The binder, an antibody Fv, covers a surface of bacterial citrate lyase acyl carrier protein where a helix runs beside a strand. The helix presents charged side chains among hydrophobic ones, and the strand offers both side chains and backbone.

Target sequence: MEIYNKGIAGTLESSDAMITVEPNESGIELYVDSVVMNVYGRQIKELILKTLATLEVAKAKVTVIDKGALECTLKARLECAVYRSCDASRKNIPWENI

Starting binder: VH: QVQLVQSGAEVKKPGSSVKVSCKASGGSFSNSDISWVRQAPGQGLEYLGYIHVFNGYTNYNEKFKGRVTITADKSTSTAYMELSSLRSEDTAVYYCAREVYTPSGGGSFEYVWGQGTMVTVSS VL: DVVMTQSPLSLPVTLGQPASISCRSSQSLDSSFGFTYLNWFQQRPGQSPRRLIYKASNRDSGVPDRFSGSGSGTDFTLKISRVEAEDVGVYYCMQDLNYPLTFGQGTKLEIK

The two are predicted to dock like this:
């Protein structure tokens, strides 16, 4: 998937995460700020990278502000932000694949 | 290419402090975790702590409680480790290590080490 | 702290022969996110450490394919299929699931 615009998903509320996806010229840039950085910081980064690879996103800047989201919430917010950033309404992308 | 260059060797007296610098190049500095690890002569590797540069979060090994301070200066792309109240058993080579995601890293975090800084603590 | 125990601590090997190094952790290194947080480092004489293997089995960029890692849970192995002269040095396992990060004692590989 190709990233054309800034896409945002989630909130800064407890147990949620706000994920921002933006265009990038070269590869993936990943920035994570998490209330559980000491316990899950590495795991959150790797989940984000794995999910981007599954969505076939080769170039993006991703910023994650995590307030203690579950793994499934992090994944869902990232997928939504990617969808919004690539104008998916014009590309007819199947939801079962995102 | 990702590189780390550390400050030069130091000789210190017991009870003093040392501050070792670690200058990073390549990739985004803010997109880095900088860890500090030491190796006493003829000994293994020992973790001191790390800094997550983006938000300034730090973690310190409890063994060094209160003696280690790790900082980063984004404007110079440099991390620092300060060890206070030095003792002879603090004599070691001090390494910084950088974990950073790069496009050329095969879809994983690149993990590179500085050249090491010898700190000798003697009377 | 997670205790990392390497075996053997000294490993003399004949050139061209295989070598195997064991690492055991005091608790599982498998995360709930499905990753295994075990790394292998090589330190050649007089040099900084270099990462060889990450997440138990993935070779780092530029690492020869004669190096392989395996294992999960608490038991891990680094294998060198054919030892070369440049492989002399000390090998460390390291866990990065739990803080503080902890290393094994090191395995010194020497050529007989």
């Amino acid at each position: 998937m190709e990233i054309y615009n800034k896409g945002i998903a989630g909130t800064l509320e407890s147990s949620d995460a706000m994920i921002t996806v933006e265009p990038n010229e070269s590869g993936i840039e990943l920035y994570v700020d998490s209330v559980v950085m000491n316990v899950y910081g590495r795991q959150i980064k790797e989940l984000i990278l794995k999910t981007l690879a599954t969505l076939e996103v080769a170039k993006a800047k991703v910023t994650v502000i995590d307030k203690g989201a579950l793994e499934c919430t992090l994944k869902a917010r990232l997928e939504c932000a990617v969808y919004r950033s690539c104008d998916a309404s014009r590309k007819n992308i199947p939801w079962e694949n995102i | 290419q990702v590189q780390l260059v550390q400050s030069g060797a130091e000789v210190k007296k017991p009870g003093s402090s040392v501050k070792v610098s670690c200058k990073a190049s390549g990739g985004s500095f803010s997109n880095s975790d900088i860890s500090w690890v030491r190796q006493a002569p003829g000994q293994g590797l020992e973790y001191l702590g790390y800094i997550h540069v983006f938000n300034g979060y730090t973690n310190y090994n409890e063994k060094f409680k209160g003696r280690v301070t790790i900082t980063a200066d984004k404007s110079t792309s440099t991390a620092y480790m300060e060890l206070s109240s030095l003792r002879s058993e603090d004599t070691a080579v001090y390494y910084c290590a950088r974990e950073v995601y790069t496009p050329s890293g095969g879809g994983s975090f690149e993990y590179v080490w500085g050249q090491g800084t010898m700190v000798t603590v003697s009377s | 702290d997670v205790v990392m125990t390497q075996s053997p601590l000294s490993l003399p090997v004949t050139l061209g022969q295989p070598a195997s190094i064991s690492c055991r952790s005091s608790q599982s290194l498998d995360s709930s996110f499905g990753f295994t947080y075990l790394n292998w480092f090589q330190q050649r004489p007089g040099q900084s450490p270099r990462r060889l293997i990450y997440k138990a089995s993935n070779r780092d960029s530029g690492v020869p394919d004669r190096f392989s890692g395996s294992g999960s849970g608490t038991d891990f192995t680094l294998k060198i299929s054919r030892v070369e002269a440049e492989d002399v040095g000390v090998y460390y396992c390291m866990q990065d699931l739990n803080y503080p990060l902890t290393f094994g004692q090191g395995t010194k590989l020497e050529i007989k």

Every structure and binding outcome here is computed rather than measured. Residues are numbered sequentially along each chain, not by an antibody scheme. Each variant is built on the running best and compared with it, and its substitutions carry forward only if it takes that place.

## Variant 1

Heavy-chain Asn31 rests against target Tyr31. Does N31S render the binder less effective?

Prediction: No, more effective, and this becomes the running best. Serine keeps that contact, while heavy-chain Ser28 gains one with target Glu29. The smaller side chain may let the loop settle against the strand.

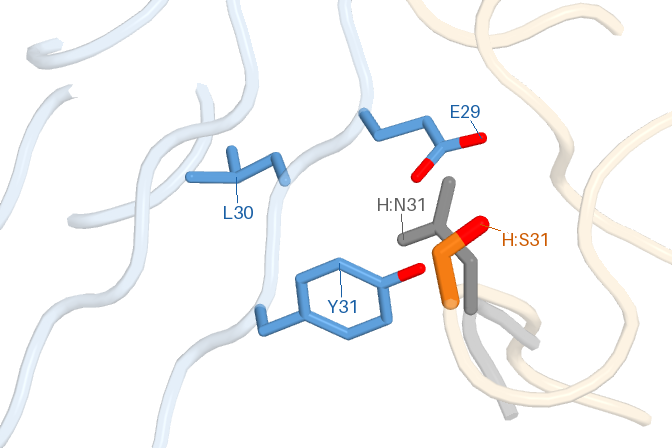
Heavy-chain N31S near target Glu29, Leu30 and Tyr31, with the old side chain gray, the new one orange and target residues blue. The close-ups each come from a single predicted structure, whose polar contacts are dashed; the discussion ignores those that don't recur across predictions.

## Variant 2

Heavy-chain Phe54 lies along target Tyr31, Val32 and Asp33, and light-chain Ser31 touches target Gln43. Does heavy-chain F54L with light-chain S31R improve binding, or is it a liability?

Prediction: It's a serious liability. The binder cannot be placed reliably on the target, so no contacts explain the loss or apportion blame.

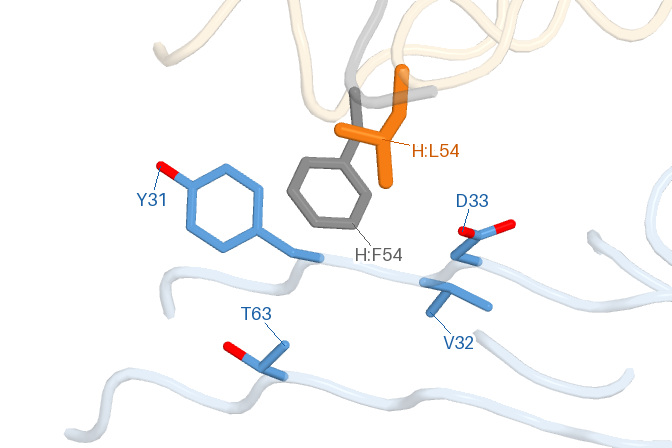
Heavy-chain F54L near target Tyr31, Val32 and Asp33.

## Variant 3

Heavy-chain Tyr101 contacts target Ile28 and Leu49, and light-chain Tyr99 hydrogen-bonds to target Arg42. What would you anticipate from heavy-chain Y101N with light-chain Y99F?

Prediction: A steep decline in binding. The asparagine bonds to the backbone of target Ile28 but loses the ring's packing, and the phenylalanine, lacking a hydroxyl, makes no lasting contact. Either loss could matter.

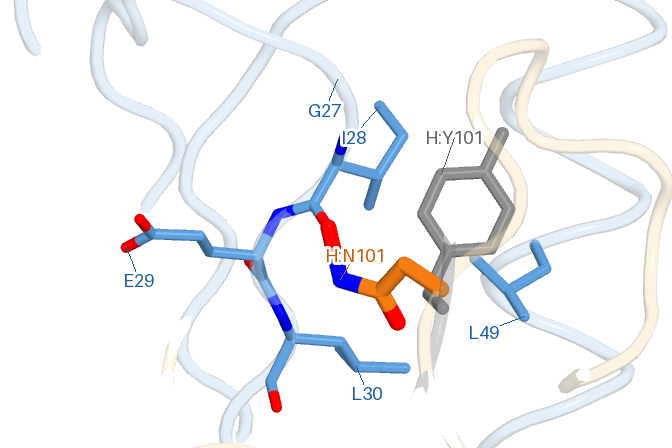
Heavy-chain Y101N near target Ile28 and Leu49.

## Variant 4

Heavy-chain Tyr101 spans target Ile28 and Leu49. Does the binder bind better with Y101F alone?

Prediction: No, worse. Phenylalanine keeps target Leu49 but loses Ile28, suggesting that the hydroxyl helps this residue bridge helix and strand.

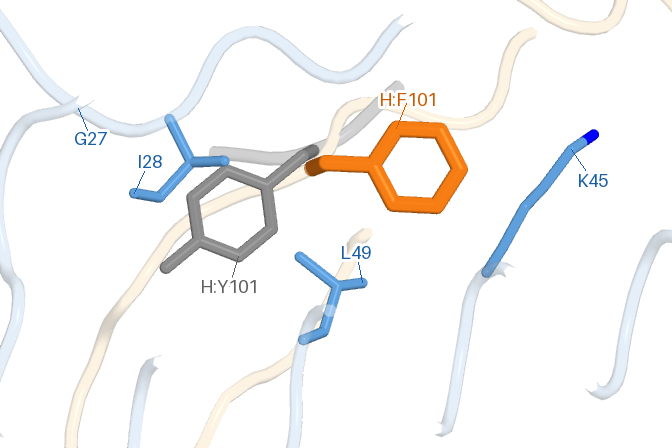
Heavy-chain Y101F near target Ile28, Lys45 and Leu49.

## Variant 5

Light-chain Leu97 touches target Gln43, light-chain Tyr99 bonds to target Arg42, and heavy-chain Tyr101 meets target Ile28 and Leu49. Does heavy-chain Y101F with light-chain L97R/Y99F make the binder less effective?

Prediction: Yes, far less effective, and no dependable bound arrangement emerges. Since Y101F alone costs less, the light-chain pair probably adds harm, perhaps by putting positive charge near target Arg42.

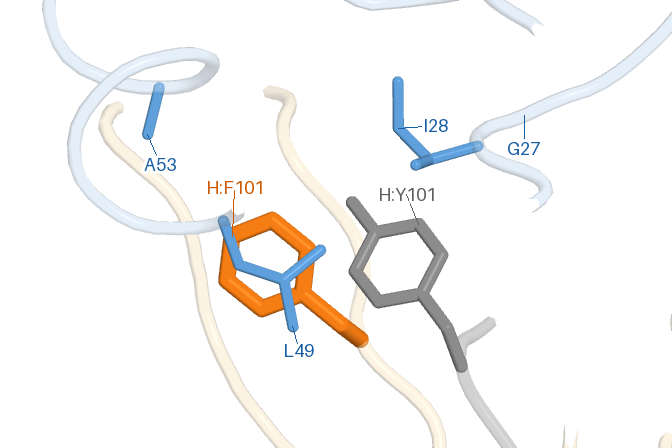
Heavy-chain Y101F near target Ile28, Leu49 and Ala53.

## Variant 6

Heavy-chain Ser28 touches target Glu29 and bonds to target Tyr31, heavy-chain Gly105 has no stable contact, and light-chain Leu101 grazes target Arg42. Does heavy-chain S28Y/G105P with light-chain L101W help binding or hinder it?

Prediction: It helps, and all three enter the running best. The tyrosine keeps target Glu29 and hydrogen-bonds to target Asn24 and the Ser26 backbone. The tryptophan lies against target Arg42, while the proline brushes target Lys50 and Ala53. Longer reach and a stiffer loop may both contribute, but their effects cannot be separated.

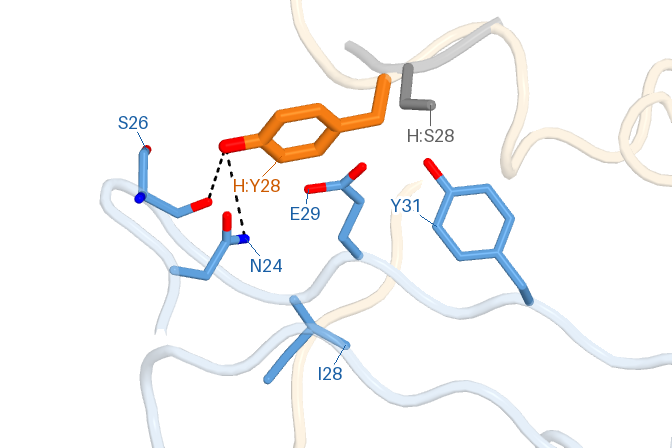
Heavy-chain S28Y near target Asn24, Ser26 and Glu29.

## Variant 7

Heavy-chain Tyr28 bonds to target Asn24 and Ser26, and heavy-chain Pro103 nestles against target Ile28, Leu52 and Ala53. If you tried Y28S/P103L, what would you expect?

Prediction: A decline. Leucine finds target Ile28, Ala53 and Ala58, but serine retains only the contact with target Glu29. The lost hydrogen bonds are a plausible cause, though replacing proline may also cost something.

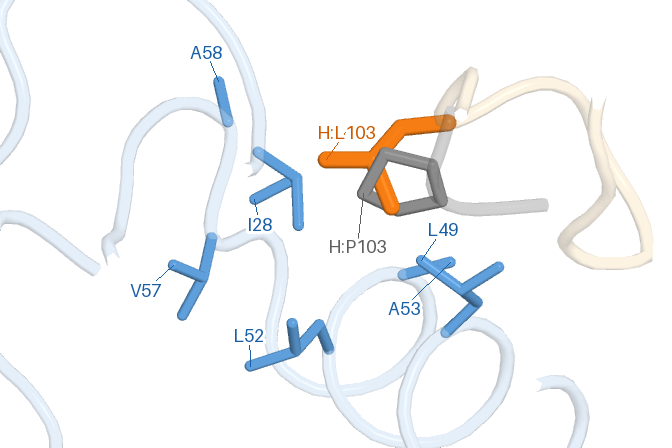
Heavy-chain P103L near target Ile28, Ala53 and Ala58.

## Variant 8

Light-chain Phe33 sits among target Tyr40, Gln43, Leu47 and Glu71. Is binding better with F33Y?

Prediction: No, about the same. Tyrosine keeps only target Gln43 and Glu71, so the remaining packing appears dispensable.

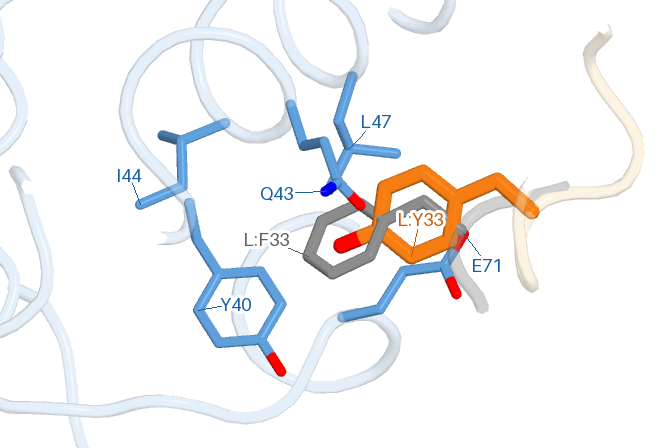
Light-chain F33Y near target Tyr40, Gln43, Leu47 and Glu71.

## Variant 9

Heavy-chain Asp33 and light-chain Lys55 form salt bridges with target Lys45 and Glu46, respectively. Heavy-chain Tyr57 covers target Met37 and Asn38. Does heavy-chain D33Y/Y57I with light-chain K55F weaken binding?

Prediction: Yes, greatly. The new aromatic rings touch the former charged partners, but both salt bridges vanish, and isoleucine makes no steady contact. Packing seems a poor replacement for charge pairing here, although no single substitution is isolated.

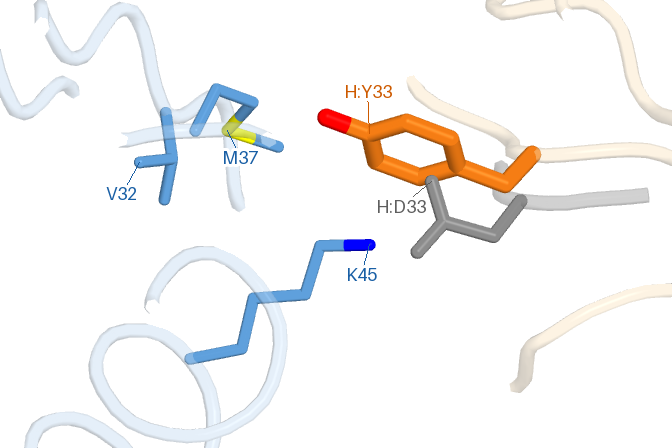
Heavy-chain D33Y near target Met37 and Lys45.

## Variant 10

Heavy-chain Ser30 skims target Tyr31, heavy-chain Tyr57 meets target Met37 and Asn38, and heavy-chain Pro103 contacts target Ile28, Leu52 and Ala53. Is S30G/Y57F/P103A an improvement or a liability?

Prediction: Neither; it's about neutral. Glycine and phenylalanine preserve their predecessors' contacts, while alanine falls out of touch with the target. Neither the tyrosine hydroxyl nor the proline's packing looks essential.

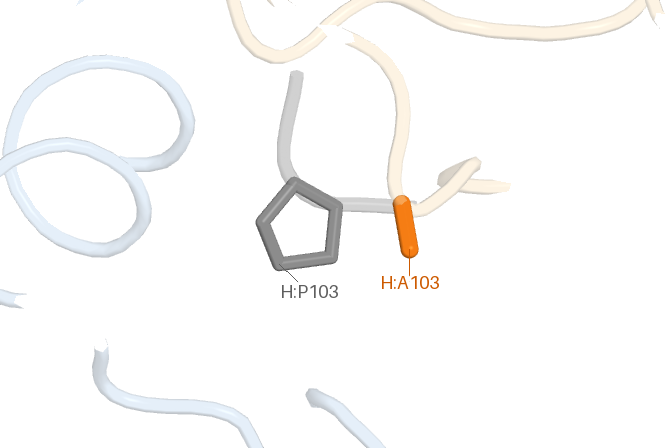
Heavy-chain P103A, with the old binder laid onto the new pose and no target residue close enough to draw.

## Variant 11

Heavy-chain His52 hydrogen-bonds to the backbone of target Val32 and touches target Met37. What outcome would you anticipate from H52E?

Prediction: Weaker binding. Glutamate trades both contacts for a salt bridge with target Lys45, and heavy-chain Phe54, Asn55 and Tyr57 lose contacts too. Histidine probably anchors this loop to the strand.

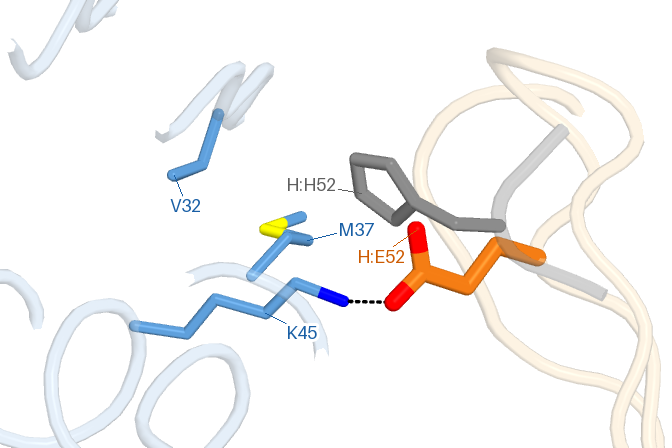
Heavy-chain H52E near target Val32, Met37 and Lys45.

## Variant 12

Heavy-chain Pro103 meets target Ile28, Leu52 and Ala53. Light-chain Tyr37 lies across target Arg42, Gln43 and Glu46, hydrogen-bonding to the last. Does the binder do better with heavy-chain P103M and light-chain Y37R?

Prediction: No, worse. Methionine retains only target Ala53. The arginine pairs with target Glu46 but also approaches target Arg42, where repulsion may offset the gain.

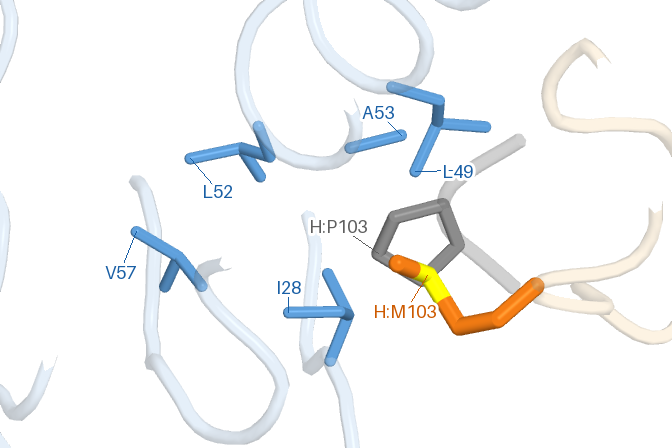
Heavy-chain P103M near target Ile28, Leu52 and Ala53.

## Variant 13

Heavy-chain Ser30 grazes target Tyr31, and heavy-chain Ser31 rests on it. Does S30H/S31Y render the binder less effective?

Prediction: Yes, much less. Histidine finds no stable partner. The new tyrosine contacts target Glu29, Leu30 and Tyr31 and bonds to target Lys61, yet heavy-chain Phe54, Asn55 and Tyr57 lose contacts. The added bulk may displace their loop.

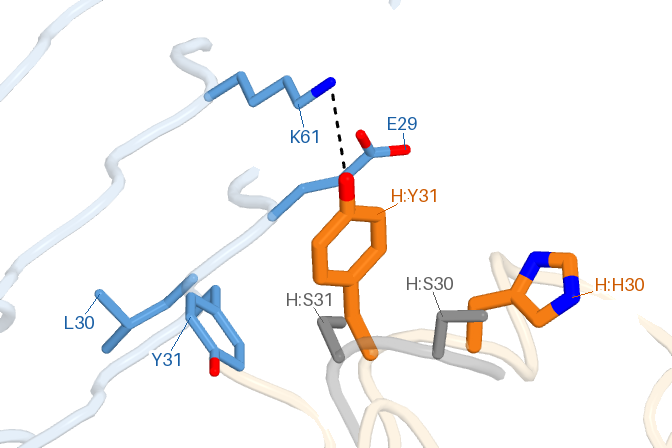
Heavy-chain S30H/S31Y near target Glu29, Leu30, Tyr31 and Lys61.

## Variant 14

Light-chain Phe33 contacts target Tyr40, Gln43, Leu47 and Glu71. Does F33H improve binding, or is it a liability?

Prediction: Neither; binding is essentially unchanged. Histidine touches only target Glu71 but hydrogen-bonds to it, possibly compensating for the lost packing.

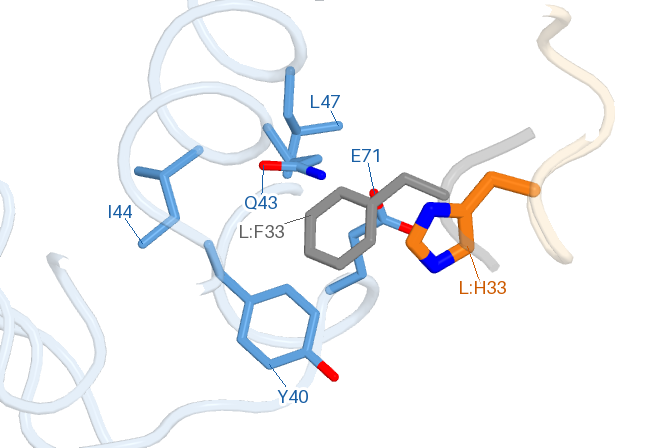
Light-chain F33H near target Tyr40, Leu47 and Glu71.

## Variant 15

Heavy-chain Phe54 lies against target Tyr31 and Val32, and light-chain Trp101 against target Arg42. If you tried heavy-chain F54H with light-chain W101E, what would you expect?

Prediction: An improvement, and both join the running best. Histidine keeps target Tyr31 and hydrogen-bonds to target Asp33, while glutamate forms a salt bridge with target Arg42. Together these polar matches apparently outweigh a cost at heavy-chain Glu99, which loses its salt bridges to target Arg42 and Lys45 and sits near the like-charged target Glu46.

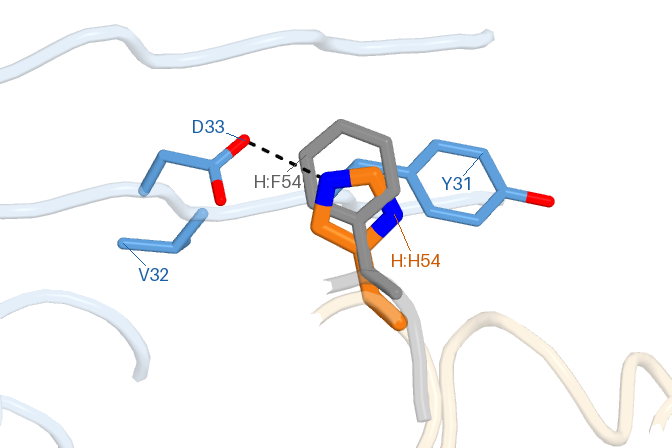
Heavy-chain F54H near target Tyr31, Val32 and Asp33.

## What the target wants

Variant 15 is the best design overall and is predicted to bind far better than the start. It carries heavy-chain S28Y/N31S/F54H/G105P and light-chain L101E.

Final binder: VH: QVQLVQSGAEVKKPGSSVKVSCKASGGYFSSSDISWVRQAPGQGLEYLGYIHVHNGYTNYNEKFKGRVTITADKSTSTAYMELSSLRSEDTAVYYCAREVYTPSPGGSFEYVWGQGTMVTVSS VL: DVVMTQSPLSLPVTLGQPASISCRSSQSLDSSFGFTYLNWFQQRPGQSPRRLIYKASNRDSGVPDRFSGSGSGTDFTLKISRVEAEDVGVYYCMQDLNYPETFGQGTKLEIK

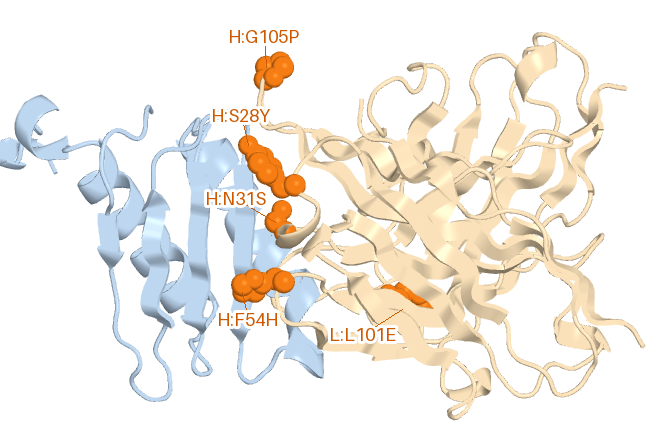
The final complex, with the target pale blue, the binder pale orange and side chains that differ from the start as orange spheres.

Along the strand, the predictions favor a small serine at heavy-chain 31, histidine at heavy-chain 52 to bond with the target backbone, and tyrosine at heavy-chain 101 to span target Ile28 and Leu49. Single substitutions support each choice. With evidence only from combined changes, they also favor hydrogen-bonding rings at heavy-chain 28 and 54 and proline at heavy-chain 105.

Along the helix, the favored designs match charges: heavy-chain Asp33 with target Lys45, light-chain Lys55 with target Glu46, and light-chain Glu101 with target Arg42. Light-chain 33 accepts phenylalanine, tyrosine or histidine about equally, and heavy-chain 57 appears content with tyrosine or phenylalanine.

The combined variants suggest avoiding bulk at heavy-chain 30 and 31, long side chains at heavy-chain 103, positive charge near target Arg42, and aromatic replacements for the salt bridges. New contacts are not expected to pay off when they loosen the loop around heavy-chain His52.